The binder covers a surface of an Ecp2 effector domain-containing protein from the wheat stem rust fungus, Puccinia graminis f. sp. tritici. This surface combines an exposed strand edge, its flanking loops and hydrophobic side chains from neighboring strands.

Target: MTKMAVYTFFFLISLSTRSSILATDKICSATFTANKDDCAKARTFIPYTGPADNQVFDSKDVEKGKSGTCRISVSSKGDAANASASKKDIEAAIDDILSCSNSAGIAVIQGKVGTFEIDISQP

Starting design, a 92-residue minibinder: ENILEIIVDKKKNTLEFISPPENIDVTATITPDGKVKYKVTDKDGDDIEVYLSPKSSFETLEFFAEKLAERVEKFAEAKGRKVKVIIRIKDD

Structure prediction before any mutation:
Amino acid sequence: MTKMAVYTFFFLISLSTRSSILATDKICSATFTANKDDCAKARTFIPYTGPADNQVFDSKDVEKGKSGTCRISVSSKGDAANASASKKDIEAAIDDILSCSNSAGIAVIQGKVGTFEIDISQP
Amino acid sequence: ENILEIIVDKKKNTLEFISPPENIDVTATITPDGKVKYKVTDKDGDDIEVYLSPKSSFETLEFFAEKLAERVEKFAEAKGRKVKVIIRIKDD
């Protein structure tokens, strides 16, 4: 009984610590409120490359998705020529900003290579 | 005259706020997921909320300190107040 609970506990802790909670920093918007349904559409316009089960963001430009009241910008922050971040981690950062009371703000994450800024703001 | 000093503490990976002006209140709490939530309240305006992981890089801490400073100064200016925010780095 306790042996199976111990294995499950360790497995869940490992997954939790890997979910990039410790790698995501943010500042929430104070004045602008984004509509979450609009942001659900806007995030679908962020370009990703690679196979369906391992998509990454590796653009050297600021990339934007827009819908209604929501604009989502994604860009690398440093000078790394091969900067890339997994779609999974970008999507988690977007969810983290959406958890702000105004559903808007700026997050920074560590990618596979380099750091990335995600900004949810008015269009 | 109204000066808010933000110390970026590299060893602790935290922000520290020194001598906040009378109209500005600062609180820091630990979130359930282990981040530090800093809430900066202008008594006549909106709250500014920053969430920082204890494992953030120094560059990320400095970036958010600068963003916070910009917002504090802009909110104060919009209300006709002169607040100067100074960012200082503590590396001990």
């Amino acid at each position: 009984m306790t042996k199976m609970a111990v294995y499950t506990f360790f497995f869940l802790i490992s997954l939790s610590t890997r979910s990039s909670i410790l790698a995501t920093d943010k500042i929430c918007s104070a004045t602008f409120t984004a509509n979450k349904d609009d942001c659900a559409k806007a995030r679908t316009f962020i370009p990703y490359t690679g196979p369906a089960d391992n998509q990454v963001f590796d653009s050297k430009d600021v990339e934007k998705g827009k819908s209604g009241t929501c604009r989502i910008s994604v860009s690398s922050k440093g000078d790394a020529a091969n900067a890339s971040a997994s779609k999974k981690d970008i999507e988690a950062a977007i969810d983290d900003i959406l958890s702000c009371s105004n559903s808007a703000g700026i997050a920074v994450i560590q990618g596979k290579v380099g750091t990335f800024e995600i900004d949810i703001s008015q269009p | 005259e109204n000066i808010l000093e933000i110390i970026v503490d590299k060893k602790k990976n935290t922000l520290e706020f020194i001598s906040p002006p009378e109209n500005i209140d600062v609180t820091a709490t630990i979130t359930p997921d282990g981040k530090v939530k800093y809430k900066v309240t202008d008594k006549d305006g909106d709250d500014i909320e920053v969430y920082l992981s204890p494992k953030s890089s120094f560059e990320t801490l400095e970036f958010f300190a600068e963003k916070l400073a910009e917002r504090v100064e802009k909110f104060a200016e919009a209300k006709g107040r002169k607040v100067k925010v100074i960012i200082r780095i503590k590396d001990d």

All structures and effects on binding described here come from calculation, not experiment. The binder's fifth strand pairs with target residues D25 to C28, while its first helix lies across target I27, I106 and V108. Each mutant is made from, and compared with, the working design, the best one so far.

## Mutant 1: L52->N, S53->M, F64->K, K67->R

Binder L52 and S53 contact target D25, F64 spans target D25 to I27 and I106 to V108, and K67 lies against target I27 and I106. Predicted binding is much weaker, and no reliable complex emerges. Burying a lysine at 64 may be costly, but the four effects cannot be separated.

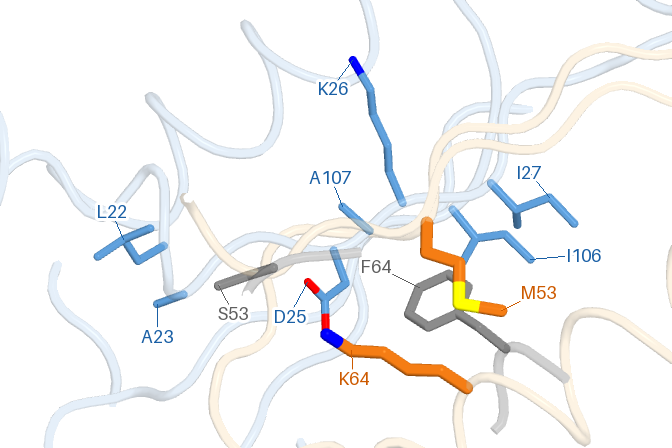
F64->K and S53->M are overlaid on the earlier pose near target D25, I27 and I106, with old side chains gray, new ones orange and target residues blue. The close-ups each come from a single predicted structure, whose polar contacts are dashed; a bond that most other predictions lack is treated as absent in the text.

## Mutant 2: L68->V

Binder L68, in the helix, only grazes target I27. With valine, predicted binding is essentially unchanged. The faint contact persists, although binder F64 loses target A107. This position apparently tolerates a smaller aliphatic group.

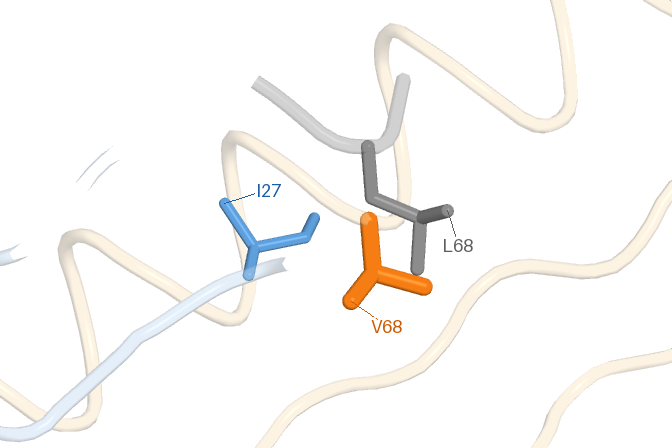
L68->V is shown beside target I27.

## Mutant 3: D33->Q

Binder D33 sits in a loop and brushes target I21. Removing its charge leaves predicted binding about the same. Glutamine brushes target L22 instead, suggesting a peripheral position.

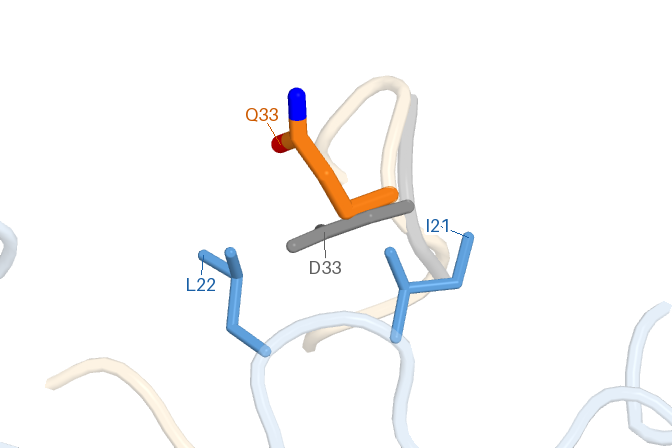
D33->Q is shown with target I21 and L22.

## Mutant 4: F63->K

Binder F63 rests on target I106, V108 and E117. The calculation strongly disfavors the edit. Lysine reaches target T115 instead, and nearby contacts rearrange, with binder I48 losing target I27. Although a positive charge might seem suited to target E117, covering the hydrophobic pair probably matters more.

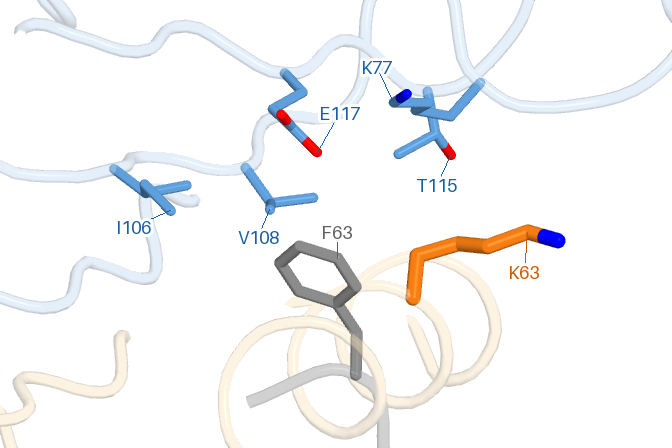
F63->K is shown with target I106, V108, T115 and E117.

## Mutant 5: D33->E

This edit lengthens binder D33, at the margin of target I21, while keeping its charge. Predicted binding is effectively unchanged. Glutamate makes no lasting target contact, so the original touch seems dispensable.

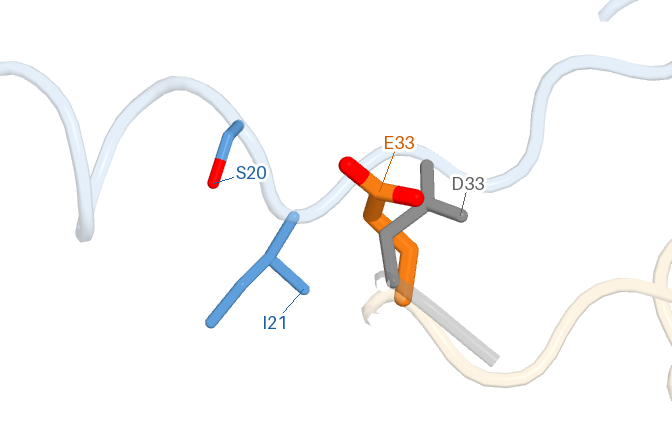
D33->E is shown near target S20 and I21.

## Mutant 6: D46->N, E49->H, T60->S, F64->V

Binder D46 touches target A30, and E49 pairs its backbone with target C28. Binder T60 meets target D25 and V108, beside the broad footprint of F64. Predicted binding is greatly reduced, with no dependable placement of the binder. Shrinking both helix residues may leave a gap, though no edit is tested alone.

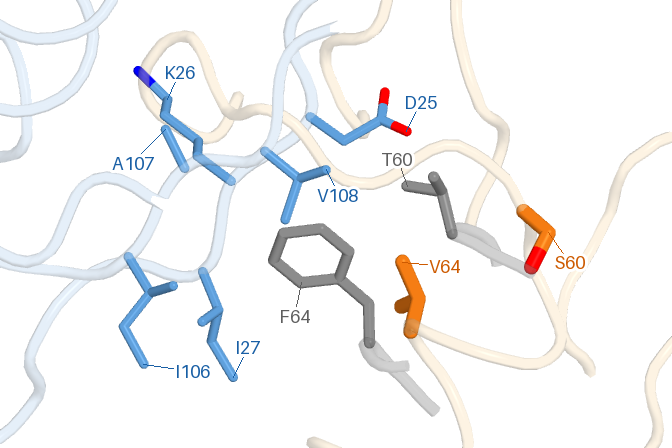
F64->V and T60->S are overlaid on the earlier pose near target D25, I27 and V108.

## Mutant 7: R71->Q

Binder R71, in the helix, leans on target I27 and hydrogen-bonds to the backbone of target C28. Predicted binding is improved, and this mutant becomes the working design. Glutamine keeps the I27 contact but loses the hydrogen bond, so contacts do not explain the gain. A shorter, neutral side chain may be easier to accommodate.

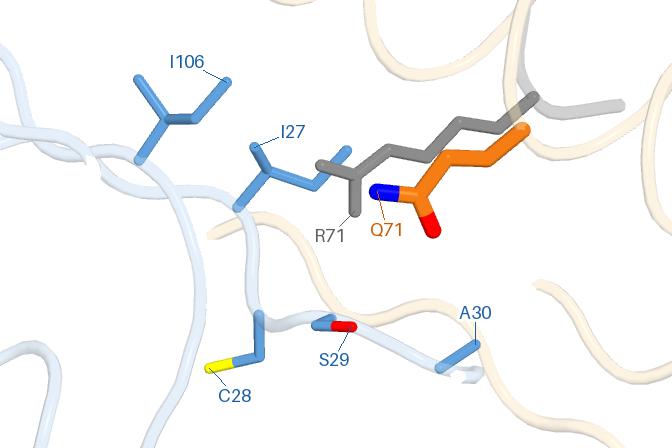
R71->Q is shown with target I27, C28 and A30.

## Mutant 8: L15->I, D46->E, V50->A, Q71->M

Binder V50 and Q71 both touch target I27, while L15 and D46 have no stable target contact in the working design. The combination is heavily disfavored by the calculation, which finds no convincing complex. Alanine may leave target I27 poorly covered, but the other edits could contribute.

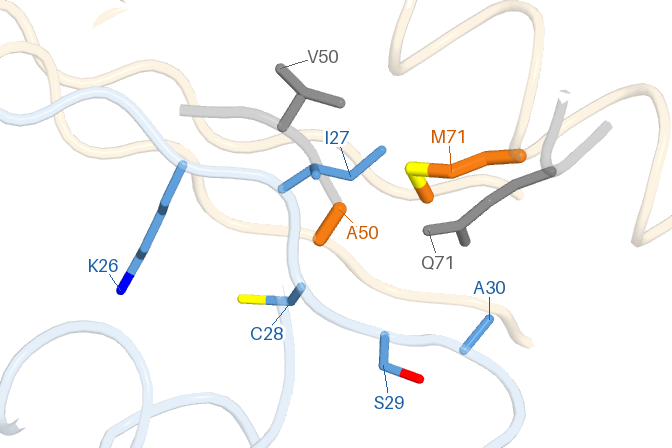
Q71->M and V50->A are overlaid on the earlier pose along target K26 to A30.

## Mutant 9: L68->W

Tryptophan replaces binder L68, which lightly touches target I27. Predicted binding is far weaker, and the binder's placement becomes uncertain. Since valine is tolerated, the likely problem is bulk, crowding either the interface or the binder's own core.

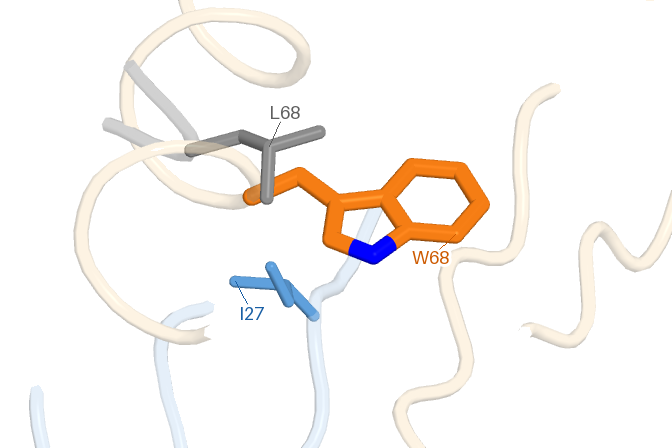
L68->W is shown beside target I27.

## Mutant 10: I48->K, S53->N, F63->L, L68->F

Binder I48 contacts target I27, and L68 skims it. The backbone of binder S53 bonds to target D25, and F63 covers target I106, V108 and E117. Predicted binding is sharply reduced, leaving no trustworthy model of the complex. Charge at 48, a lost ring at 63 and added bulk at 68 are all plausible causes.

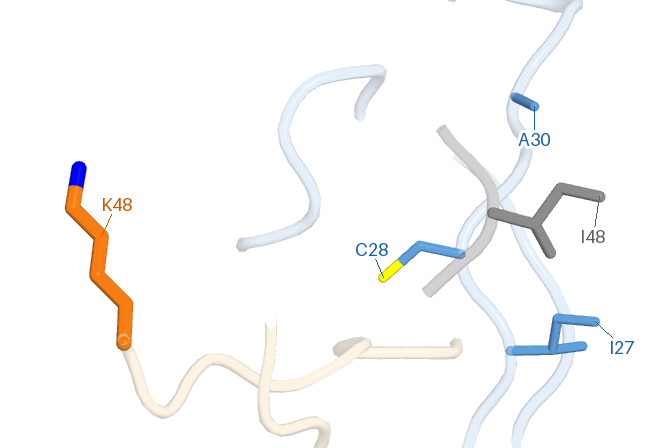
I48->K is overlaid on the earlier pose near target I27, C28 and A30.

## Mutant 11: I48->Y

Binder I48, on the pairing strand, sits against target I27. With tyrosine, predicted binding is weaker. The ring lies on target A30 instead, and new contacts from binder K35 to target T24 and binder L68 to target I27 do not compensate. A compact aliphatic group probably fits better here.

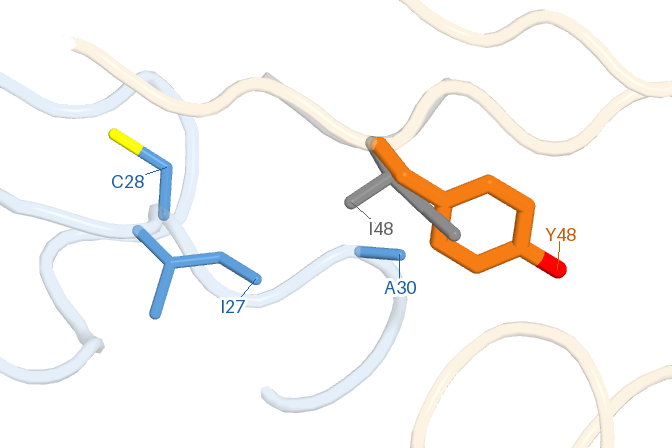
I48->Y is shown with target I27, C28 and A30.

## Mutant 12: L52->K

Binder L52 ends the pairing strand and rests against target D25. The calculation disfavors lysine by a wide margin and yields no credible binding mode. Despite the nearby acid, this position probably needs nonpolar packing, a reading consistent with mutant 1, which includes asparagine here.

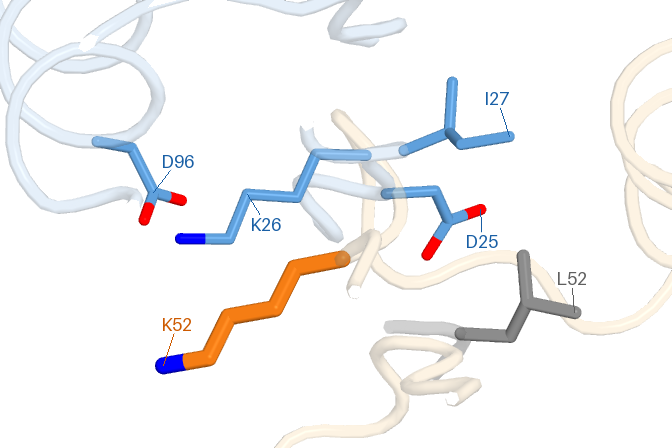
L52->K is overlaid on the earlier pose near target D25, K26, I27 and D96.

## Mutant 13: K35->R

Binder K35, on the fourth strand, hydrogen-bonds to the backbone of target T24 and forms a salt bridge with target D96. Predicted binding is stronger, and R35 joins Q71 in the working design. Both interactions remain, although arginine approaches the positive target K26 and binder Q71 loses target I27. The broad guanidinium group may bridge its partners with better geometry.

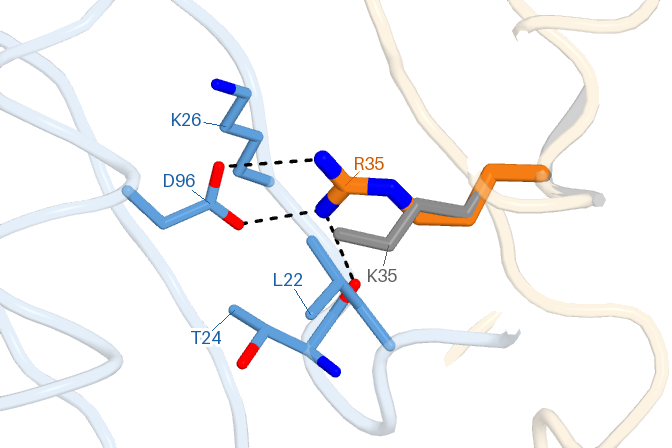
K35->R is shown with target T24, K26 and D96.

## Mutant 14: F64->L

Binder F64 now covers target D25 to I27, A107 and V108. Predicted binding is about the same, and the edit is not kept. Leucine retains only the D25 to I27 stretch, while binder S53 gains a hydrogen bond to target D25 and binder Q71 one to the target A30 backbone. These may offset the smaller footprint.

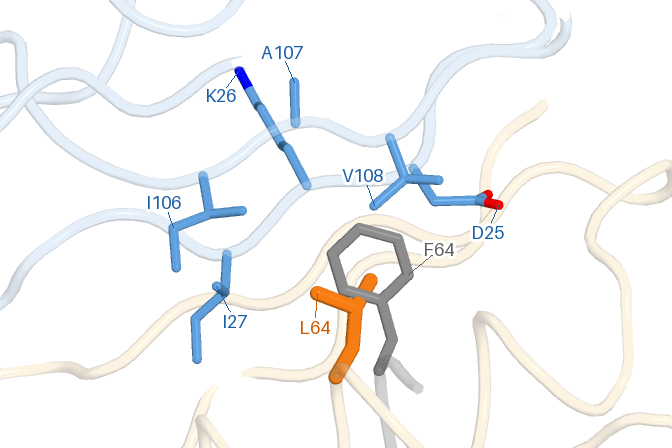
F64->L is shown with target D25 to I27 and I106 to V108.

## Mutant 15: E59->K, L61->R, F64->L, F75->T

All four edits lie in the binder's helix. E59 and L61 have no persistent target contact, F64 covers the patch around target I27, and F75 lies on target A30 and T31. The calculation favors this mutant, and all four edits enter the working design.

Binder K59 and R61 still make no lasting contact, L64 keeps target D25 to I27, and T75 only skims its former partners. Binder Q71 now bonds to the backbone of target C28 and A30, and S53 gains a bond to target D25 as binder S56 loses one. F64->L alone is neutral, so the gain presumably needs at least one other edit, but which is unresolved.

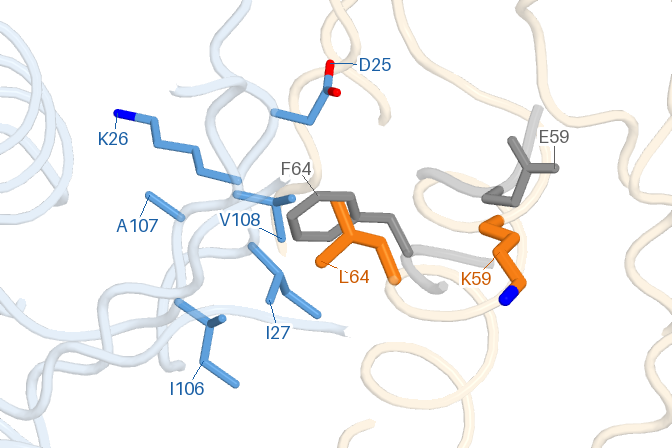
F64->L and E59->K are shown with target D25 to I27 and I106 to V108.

## Mutant 16: R35->Y

Binder R35 links the backbone of target T24 to target D96, close to target K26. Predicted binding is reduced. Tyrosine keeps the backbone hydrogen bond and lies against target A23 and T24, while binder Q71 regains target I27. The salt bridge is gone, however, and it probably outweighs the added packing.

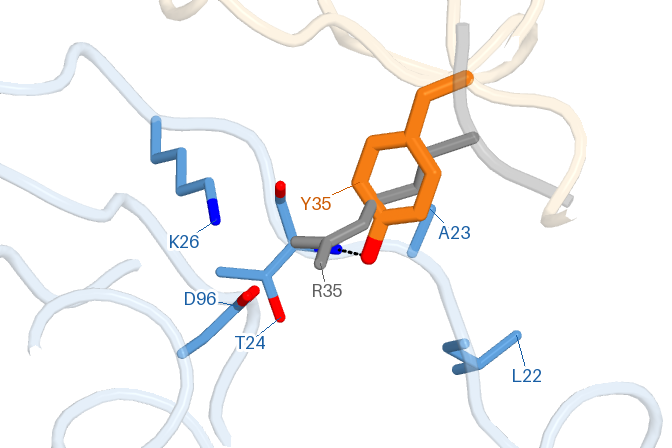
R35->Y is shown with target A23, T24, K26 and D96.

## Mutant 17: D33->F

Binder D33 makes only glancing contact with target S20 and I21. An aromatic ring leaves predicted binding much as it was, and the edit is not kept. Phenylalanine does settle against target I21, but as with glutamine and glutamate, this peripheral position seems to matter little.

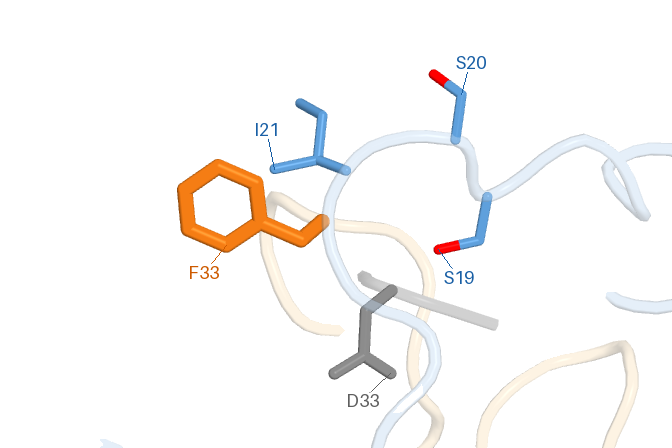
D33->F is shown with target S19, S20 and I21.

## What the target wants

The best design is mutant 15, which carries K35->R, E59->K, L61->R, F64->L, R71->Q and F75->T. Its modelled interface is confident, and its predicted binding is far stronger than that of the starting design.

Final design: ENILEIIVDKKKNTLEFISPPENIDVTATITPDGRVKYKVTDKDGDDIEVYLSPKSSFKTREFLAEKLAEQVEKTAEAKGRKVKVIIRIKDD

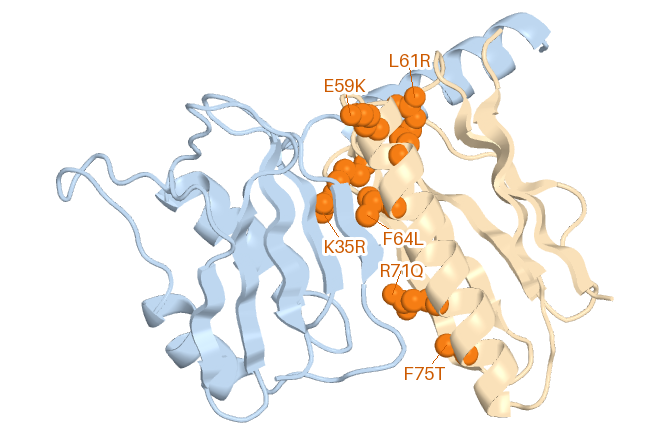
The final complex shows the target in pale blue, the binder in pale orange and side chains that differ from the start as orange spheres.

The predictions favor a binder strand paired through E49 and Y51 with the backbone of target C28 and K26, supported by hydrophobic side chains. Binder I48 and V50 cover target I27, L52 lies against target D25, and F63 covers target I106 and V108. Binder position 64 accepts phenylalanine or leucine, and position 68 leucine or valine.

Around this center, the calculation prefers arginine at binder position 35, reaching target D96 and the T24 backbone, and glutamine at 71, beside the backbone of target C28 and A30. Binder position 33 accepts varied chemistry. The predictions argue against lysine at binder positions 52 or 63 despite the nearby target acids, large rings at 48 or 68, and giving up the positive charge at 35.